The binder lies across a mostly stranded face of an MmcQ/YjbR family DNA-binding protein from Bacteria, and it also touches a short helical stretch and the loops beside it.

Target sequence: MGYPWLDEYCTAKRGAVRDYKVEWDAVRYLLCDKMFAMRGTEKTGRAIITLKLLPEEGEFLRRQYADIIPGYYMNKQHWNSVYLDGAVPEDVLRGMVDKSYELLLASLTKQQRAQVTGE

The helical stretch is V22, E23 and W24, flanked by Y20, K21 and D25. Next to it lie T41, E42 and K43, and further along come P70, M74, W79, S81 and Y83. The surface is mixed: greasy and aromatic patches sit between positive charges (K21, R28, K43) and negative ones (E23, D25, E42).

The binder is an antibody Fv. HC marks a heavy-chain residue and LC a light-chain residue; a residue with no tag belongs to the target. Numbers run sequentially along each chain, so they are not standard antibody numbering.

Starting binder sequence: VH: EVQLLESGGGVVQPGGSLRLSCAASGFTVSSYVMNWVRQAPGRGLEWVSAISSGSGNTYYADSVKGRFTISRDNSKNTLYLQMNSLRAEDTAVYYCAKKGRGIGSENSGSGLDYWGQGTLVTVSS VL: DIVMTQSPLSLPVTPGEPASISCRSSQSLKEEDVDPALDWYLQKPGQSPQLLIYLASHRYSGVPDRFSGSGSGTDFTLKISRVEAEDVGVYYCMQSHKLPYTFGQGTRLEIK

Predicted complex (target, then binder):
Amino acid sequence: MGYPWLDEYCTAKRGAVRDYKVEWDAVRYLLCDKMFAMRGTEKTGRAIITLKLLPEEGEFLRRQYADIIPGYYMNKQHWNSVYLDGAVPEDVLRGMVDKSYELLLASLTKQQRAQVTGE
Amino acid sequence: EVQLLESGGGVVQPGGSLRLSCAASGFTVSSYVMNWVRQAPGRGLEWVSAISSGSGNTYYADSVKGRFTISRDNSKNTLYLQMNSLRAEDTAVYYCAKKGRGIGSENSGSGLDYWGQGTLVTVSS
Amino acid sequence: DIVMTQSPLSLPVTPGEPASISCRSSQSLKEEDVDPALDWYLQKPGQSPQLLIYLASHRYSGVPDRFSGSGSGTDFTLKISRVEAEDVGVYYCMQSHKLPYTFGQGTRLEIK
Repeated sequence: MGYPWLDEYCTAKRGAVRDYKVEWDAVRYLLCDKMFAMRGTEKTGRAIITLKLLPEEGEFLRRQYADIIPGYYMNKQHWNSVYLDGAVPEDVLRGMVDKSYELLLASLTKQQRAQVTGE
Repeated sequence: EVQLLESGGGVVQPGGSLRLSCAASGFTVSSYVMNWVRQAPGRGLEWVSAISSGSGNTYYADSVKGRFTISRDNSKNTLYLQMNSLRAEDTAVYYCAKKGRGIGSENSGSGLDYWGQGTLVTVSS
Repeated sequence: DIVMTQSPLSLPVTPGEPASISCRSSQSLKEEDVDPALDWYLQKPGQSPQLLIYLASHRYSGVPDRFSGSGSGTDFTLKISRVEAEDVGVYYCMQSHKLPYTFGQGTRLEIK
């Protein structure tokens, strides 16, 4: 239901690796062993995807959409969670995934980035 | 209200078998990672086994691999631990425990947030 | 396996005074952008363990605010700002960073 394209979209990002982390009971989408997206279930039982944005971008989207809430990473304020049973438009969610991936890609070393993008 | 109730403990000879049950209420067992943790008399805690939410992938401590099997019956909302080839060192109180969820959101929870009362397994010759 | 080492193993405390328990892991529990998966449990006499702190520093629902957790990497601390008689029992840290989950040896807190 919701966003049936989401798993494939995240997994298809260049260099992405999908894994299940039982310790978090979550599916992760990784680039060079770093996470750009995480799908799980929040405390009340609703499915979410958690994505990294610049803090001001996250704040803006949370003001626009009730179904986007702060991600809970105690030492970072860049993560946002999107309810997958909610009403966030598909193009907005797609853009959030793209931005999260781009932020991670930009944070890689020159060697890592060249490997992902084909040198 | 969340409750967990273990049963099936008892006295058994080395090499014997027992099946432990953990009846859950107040939540759906298949929606959480469920765990068995044991405590030898007068000793500390040792994680034994886990079963993941949904698909039911299983995980074991090295000390019990090949001898113990974790499972669940979703229609009875019950977790099981089948213990075969029991050894004296398996003597312990066995707890079932629910792992909290929600890592990665403002509504996060984690840790082994609910525990049963435990059931004693004694393996003696 | 990640080995968890607690100190002290025995902790006699005068009521109303603070207490501090250390937990050290043999490997870093650091995760990028996630608080360390280090929990604290209290086992009161004759009872099952109960969760106090998860993710190093988050108090579980209903846990009094005199309990606090801190730390990162390999060094973690549970503090009780003013010990009460009901706090007696054995305290365990546990890492849930990587299976198999492992516990410290326990710290017995007693009223002296």

In the starting model, HC Y59 and HC V33 lean on V22, HC I103 and LC V34 rest on W24, and LC E31 forms a salt bridge with K21. The third heavy-chain loop runs along T41 to K43 and reaches P70. Nothing here was tested at the bench: structures and binding outcomes alike are computational predictions.

## Design 1: HC Y59→R with LC D35→F

By the model's reckoning, the variant carrying both substitutions is a far weaker binder than the parent sequence, which stays in place. HC Y59, in the second heavy-chain loop, packs against V22, and R59 still does. LC D35, in the first light-chain loop, trades its contact with M74 for packing and backbone pairing with Y73. Elsewhere, HC V33 loses V22 and HC R101 loses T41. One plausible reason is that a charged side chain suits greasy V22 less well than an aromatic ring, but the pair cannot be separated.

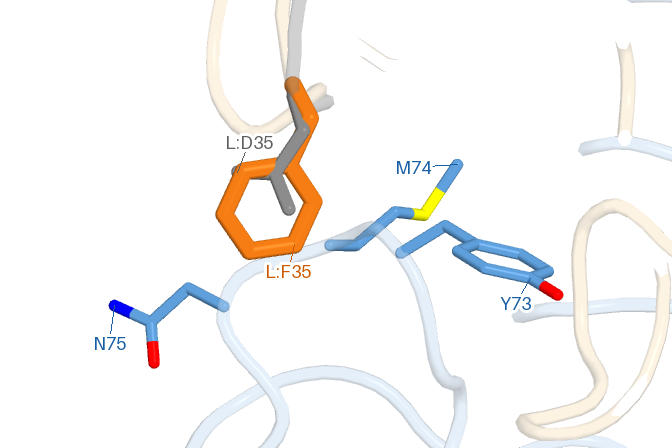
Close-up of LC D35→F, with the old side chain in gray, the new one in orange and target residues Y73, M74 and N75 in blue. Only one of the repeated predictions is pictured each time, with dashes for its possible hydrogen bonds; a bond that most other predictions lack is treated as absent in the text.

## Design 2: LC D35→S

Against the target, the LC D35→S variant is predicted to perform on par with the parent sequence, which is kept. D35 packs against M74; the smaller S35 only grazes it. Since M74 carries no charge to pair with an acid, losing the aspartate probably costs little here.

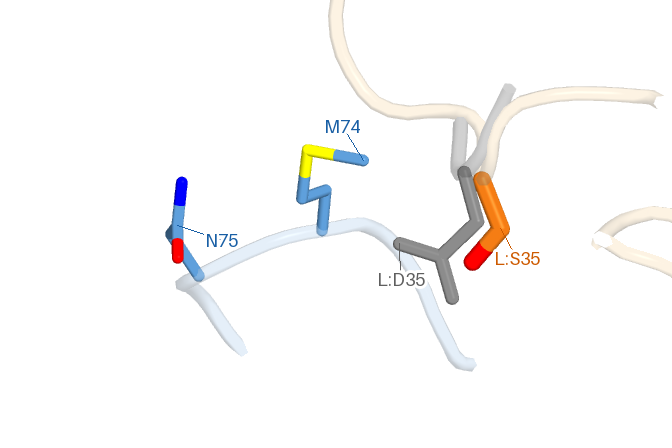
Close-up of LC D35→S with target residues M74 and N75.

## Design 3: HC R101→K with LC Y101→T

The binder with HC R101→K and LC Y101→T is a weaker predicted hit than the parent sequence, so neither substitution is carried forward. In the third heavy-chain loop, R101 packs on T41, and K101 spreads over T41, E42 and K43. In the third light-chain loop, Y101 packs on E23, while T101 has no lasting contact with the target. LC L99 picks up E23, but LC E31 loses its salt bridge with K21. The lost charge pair and the lost tyrosine contact may both contribute; the design does not say which matters more.

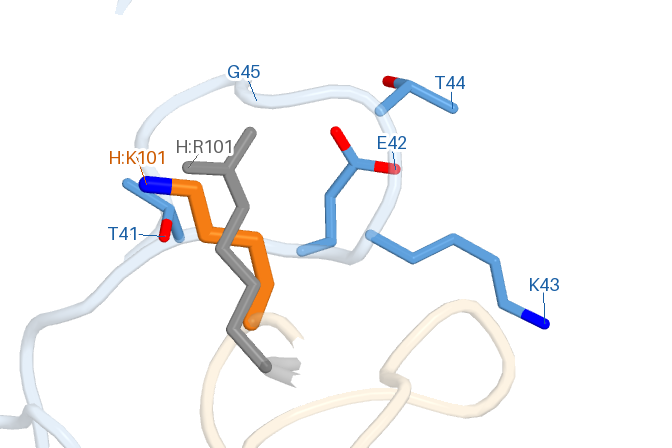
Close-up of HC R101→K with target residues T41, E42, K43, T44 and G45.

## Design 4: HC I103→L with HC N107→H

By the model's reckoning, this double variant is as good a binder as the parent sequence, which remains the reference. Both positions lie in the third heavy-chain loop. I103 packs on W24, whereas L103 merely comes near M38. N107 hydrogen-bonds to E42 and Y83 and pairs backbone to backbone with K43; H107 keeps only packing on K43. On paper that is a clear loss, and the contacts do not explain why the prediction holds steady.

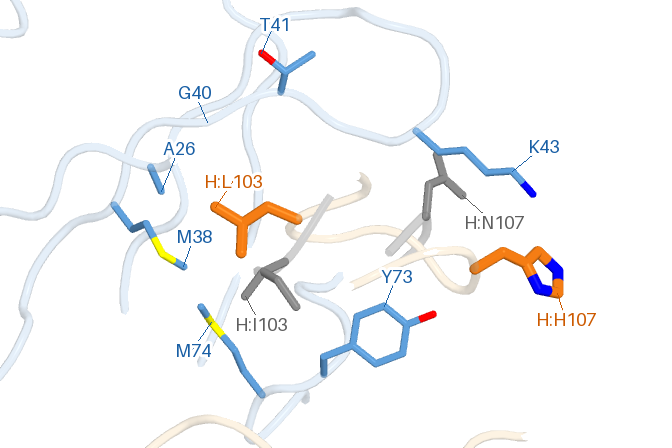
Close-up of HC I103→L and HC N107→H with target residues A26, M38, G40, T41, K43, Y73 and M74.

## Design 5: HC G109→D with LC H97→L

Against the target, the variant with HC G109→D and LC H97→L is predicted to perform better than the parent sequence, and it becomes the new parent. G109, late in the third heavy-chain loop, has no steady partner; D109 packs on K43. LC H97 lies close to K21 and E23 without firm contact, and L97 hydrogen-bonds to K21 through its own backbone. Nearby, LC E31 adds a salt bridge with R28, and LC E32 packs on W24 and bonds to the backbone of M35. A negative side chain beside positive K43 is sensible chemistry, but the two substitutions share the credit.

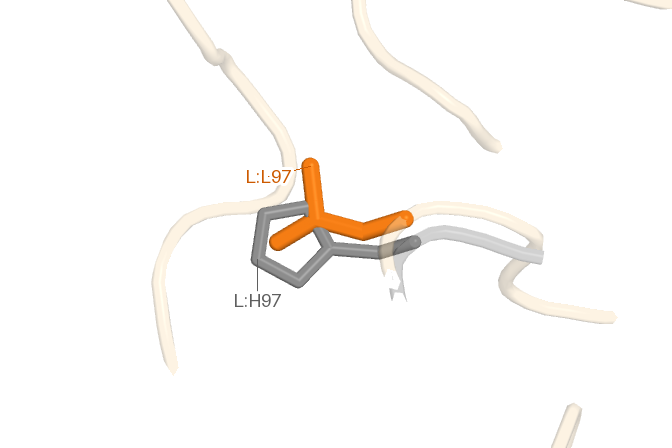
Close-up of LC H97→L, where no target residue is close enough to be drawn.

## Design 6: HC V33→F with LC L99→I

The binder with HC V33→F and LC L99→I is a far weaker predicted hit than the parent sequence, and both substitutions are dropped. HC V33, in the first heavy-chain loop, packs on V22 and D25; F33 keeps only V22. LC I99 still packs on V22 and keeps its backbone hydrogen bond to E23, but it no longer packs on E23. HC S52 also loses Y20, while HC S108 gains Y73. The bulkier phenylalanine may fit poorly where valine was snug, though the isoleucine could share the blame.

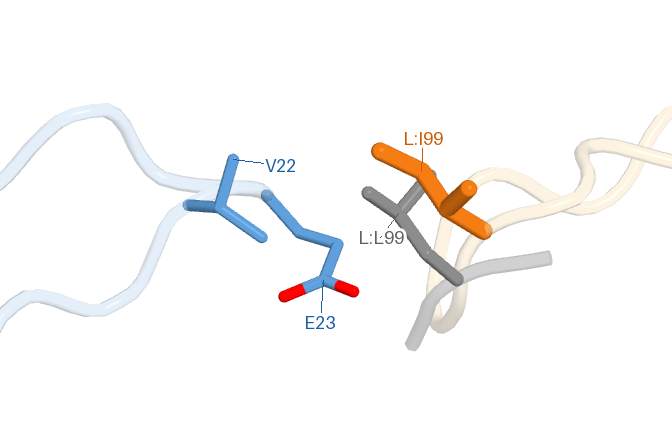
Close-up of LC L99→I with target residues V22 and E23.

## Design 7: LC K98→R

By the model's reckoning, the LC K98→R variant is as good a binder as the parent sequence, which stands. K98 sits in the third light-chain loop at the margin of E23, and R98 occupies much the same place. Both side chains are positive, so an acidic neighbor probably sees little difference.

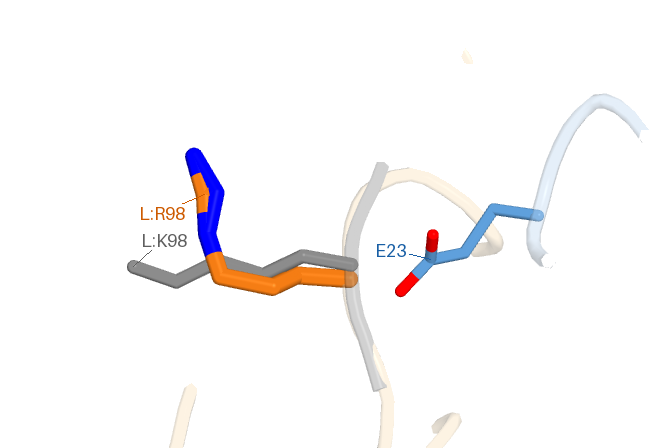
Close-up of LC K98→R with target residue E23.

## Design 8: LC Y54→V

Against the target, the LC Y54→V variant is predicted to perform on par with the parent sequence, which is retained. Y54, a framework residue, grazes Y72; V54 packs on Y73 instead. Around it, HC R101 and HC S105 gain packing on E42, and LC E31 gains packing on K21. In exchange, HC G104 loses a backbone hydrogen bond to T50, HC E106 loses P70, and LC H58 loses a hydrogen bond to Y72. These gains and losses plausibly cancel.

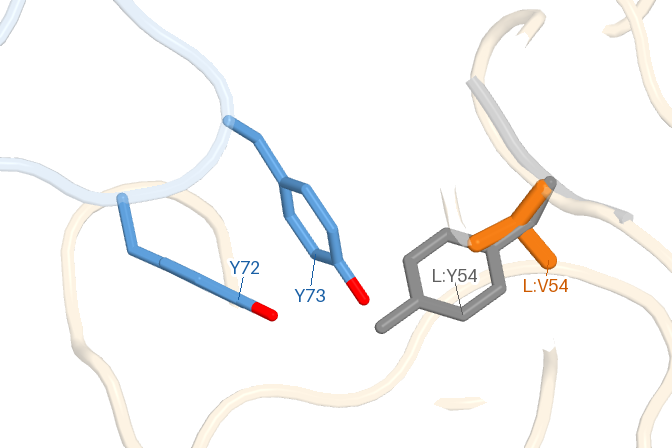
Close-up of LC Y54→V with target residues Y72 and Y73.

## Design 9: HC N107→E with LC E31→W

The binder with HC N107→E and LC E31→W is a comparable predicted hit to the parent sequence, and the parent carries on. HC N107 loses its hydrogen bond to E42, its packing on E42 and K43, and its backbone pairing with K43; E107 is left only near K43. LC E31 gives up salt bridges with K21 and R28, but W31 covers W24, R28, L30 and M35. HC E106 also loses P70, and LC E32 loses W24 and M35. The large aromatic surface of tryptophan may make up for the missing charge pairs.

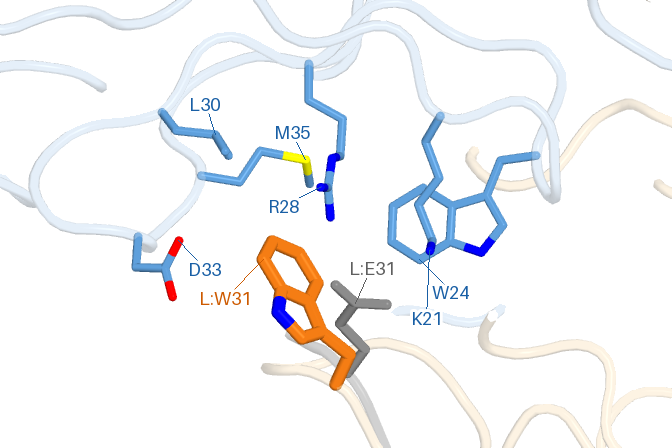
Close-up of LC E31→W with target residues K21, W24, R28, L30, D33 and M35.

## Design 10: HC E106→P

By the model's reckoning, the HC E106→P variant is a stronger binder than the parent sequence, and it becomes the new parent. E106, in the third heavy-chain loop, packs on P70 and pairs with it backbone to backbone. P106 gives that up and packs on I69 and Y72. HC R101 and HC S105 now pack on E42, and HC S105 hydrogen-bonds to Y83, while HC G104 loses T50 and LC H58 loses Y72. An uncharged, greasy proline likely suits I69 and the ring of Y72 better than a glutamate does. As the only substitution, it can take the predicted gain.

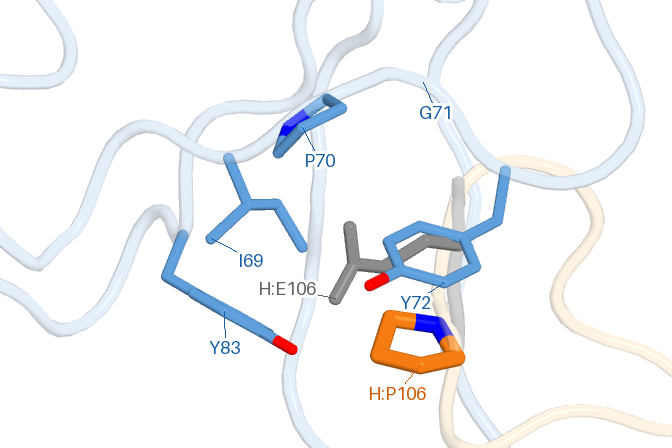
Close-up of HC E106→P with target residues I69, P70, G71, Y72 and Y83.

## Design 11: HC Y32→W with LC D35→E

Against the target, the variant with HC Y32→W and LC D35→E is predicted to perform better than the parent sequence, and it is the new parent. HC Y32, in the first heavy-chain loop, only skims K43; W32 packs on it. LC E35 repeats what D35 does in this parent, packing on Y73 and pairing with its backbone. HC I103 also gains M74. The larger aromatic surface over K43 is the likelier source of the gain, but neither substitution was tried alone on this parent.

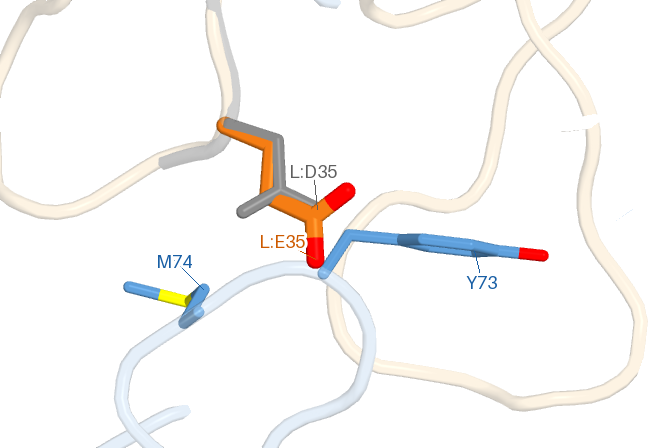
Close-up of LC D35→E with target residues Y73 and M74.

## Design 12: HC Y59→V with HC R101→N

The binder with HC Y59→V and HC R101→N is a far weaker predicted hit than the parent sequence, which is kept. Y59 packs on V22. R101 packs on T41 and E42 and uses its side chain to hydrogen-bond to their backbones. The model cannot place either V59 or N101 with confidence, so the new contacts are unknown. Losing both an aromatic ring and a positive charge near E42 is a reasonable explanation, without a way to divide the cost.

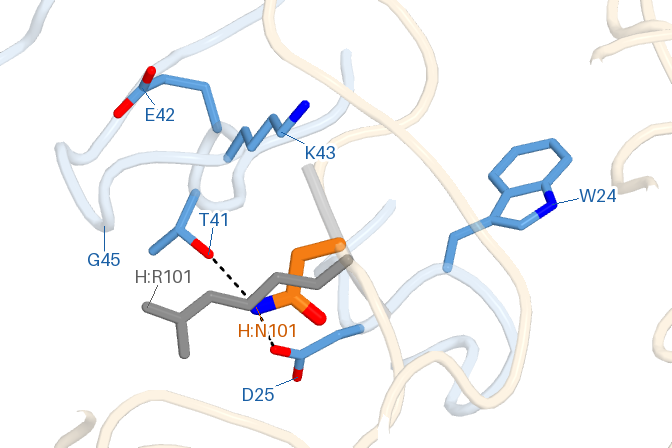
Close-up of HC R101→N with target residues W24, D25, T41, E42, K43 and G45.

## Design 13: HC N107→D

By the model's reckoning, the HC N107→D variant is as good a binder as the parent sequence, which stays. D107 keeps the packing on E42 and the backbone pairing with K43, but now sets a negative charge close to negative E42. LC D33 also loses its packing on W79. The preserved backbone pairing may offset the expected repulsion.

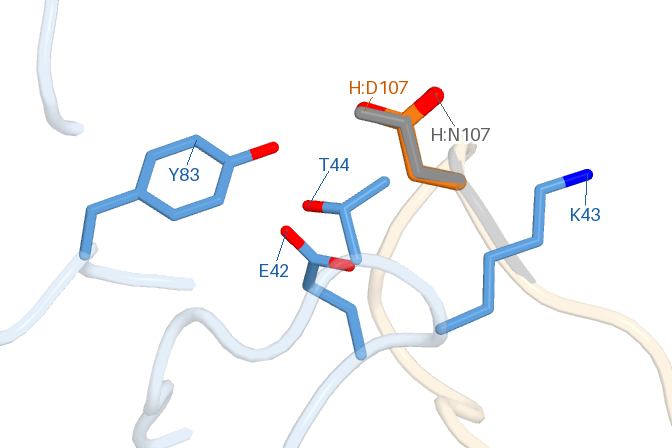
Close-up of HC N107→D with target residues E42, K43, T44 and Y83.

## Design 14: HC N57→H with LC K98→H

Against the target, the variant with HC N57→H and LC K98→H is predicted to perform on par with the parent sequence, which is unchanged. HC N57, in the second heavy-chain loop, has a marginal contact with Y20 that H57 loses. LC H98 hovers near K21 and E23, much as K98 does near E23. Neither original side chain has much contact to lose, which fits the flat result.

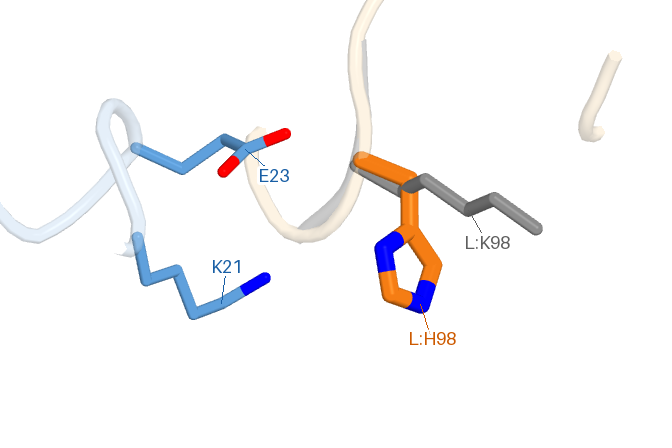
Close-up of LC K98→H with target residues K21 and E23.

## Design 15: HC S31→Y with LC D33→S

The binder with HC S31→Y and LC D33→S is a comparable predicted hit to the parent sequence, so the parent is retained. HC S31, in the first heavy-chain loop, lies at the fringe of D25, and so does Y31. LC D33 hydrogen-bonds to W79 and packs on it; S33 has only faint contact with Y73, M74, N75 and W79. Why losing the W79 contacts carries no predicted cost is not clear from the model.

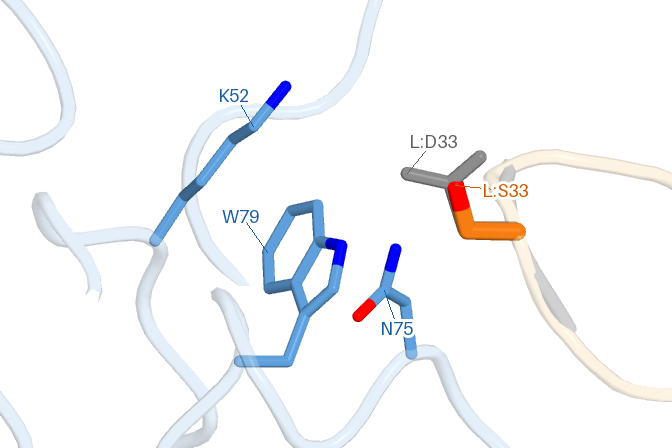
Close-up of LC D33→S with target residues K52, N75 and W79.

## Design 16: HC S105→G with LC V34→I

By the model's reckoning, this double variant is as good a binder as the parent sequence, and neither substitution is adopted. HC S105 packs on E42 and hydrogen-bonds to Y83; G105, with no side chain to offer, only skims E42, I48, Y72 and Y73. LC I34 keeps W24 and M74 and adds M38. HC S108 gains Y73 and HC D109 gains K43, while HC I103 loses M74, HC P106 loses I69 and HC N107 loses its backbone pairing with K43. The exchange looks roughly even.

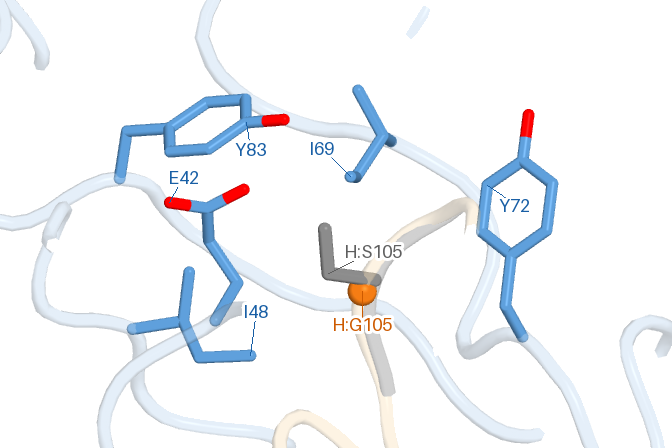
Close-up of HC S105→G with target residues E42, I48, I69, Y72 and Y83.

## The final parent sequence

The best design overall is the parent that emerged from design 11. It carries HC Y32→W, HC E106→P, HC G109→D, LC D35→E and LC H97→L, and it is predicted to bind far better than the starting sequence.

Final binder sequence: VH: EVQLLESGGGVVQPGGSLRLSCAASGFTVSSWVMNWVRQAPGRGLEWVSAISSGSGNTYYADSVKGRFTISRDNSKNTLYLQMNSLRAEDTAVYYCAKKGRGIGSPNSDSGLDYWGQGTLVTVSS VL: DIVMTQSPLSLPVTPGEPASISCRSSQSLKEEDVEPALDWYLQKPGQSPQLLIYLASHRYSGVPDRFSGSGSGTDFTLKISRVEAEDVGVYYCMQSLKLPYTFGQGTRLEIK

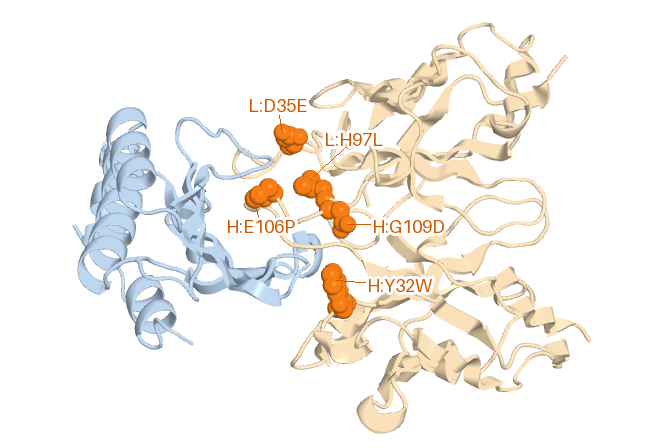
The whole final complex, with the target in pale blue, the binder in pale orange and the side chains that differ from the start as orange spheres.

## What this target wants from a binder

Around V22, the predictions favor keeping HC Y59 and HC V33. Both replacements at HC 59, arginine and valine, appeared in pairs that fell far behind, as did phenylalanine at HC 33. The evidence points to an aromatic ring at HC 59 and a compact greasy side chain at HC 33, with doubt because partners changed too.

Near T41 and E42, arginine at HC 101 looks worth protecting: lysine and asparagine each came in a losing pair. At HC 106, beside I69 and Y72, proline is favored over glutamate, and this is the clearest single lesson.

Positive K43 appears to welcome a broad aromatic at HC 32 and perhaps an acid at HC 109, though each arrived with a partner. On the light chain, LC E31 can pair with K21 and R28, yet tryptophan there, in a pair, was predicted to do as well.

Other positions look forgiving. HC 107 accepted histidine, glutamate and aspartate, LC 98 accepted arginine and histidine, and LC 54 accepted valine, all without a predicted change. LC 35 tolerated serine, while its glutamate and phenylalanine results remain tied to their partners.

What to avoid, on these predictions, is disturbing the HC 59, HC 33 and HC 101 contacts, or counting contacts as if each had a fixed value: several designs lost hydrogen bonds at no predicted cost.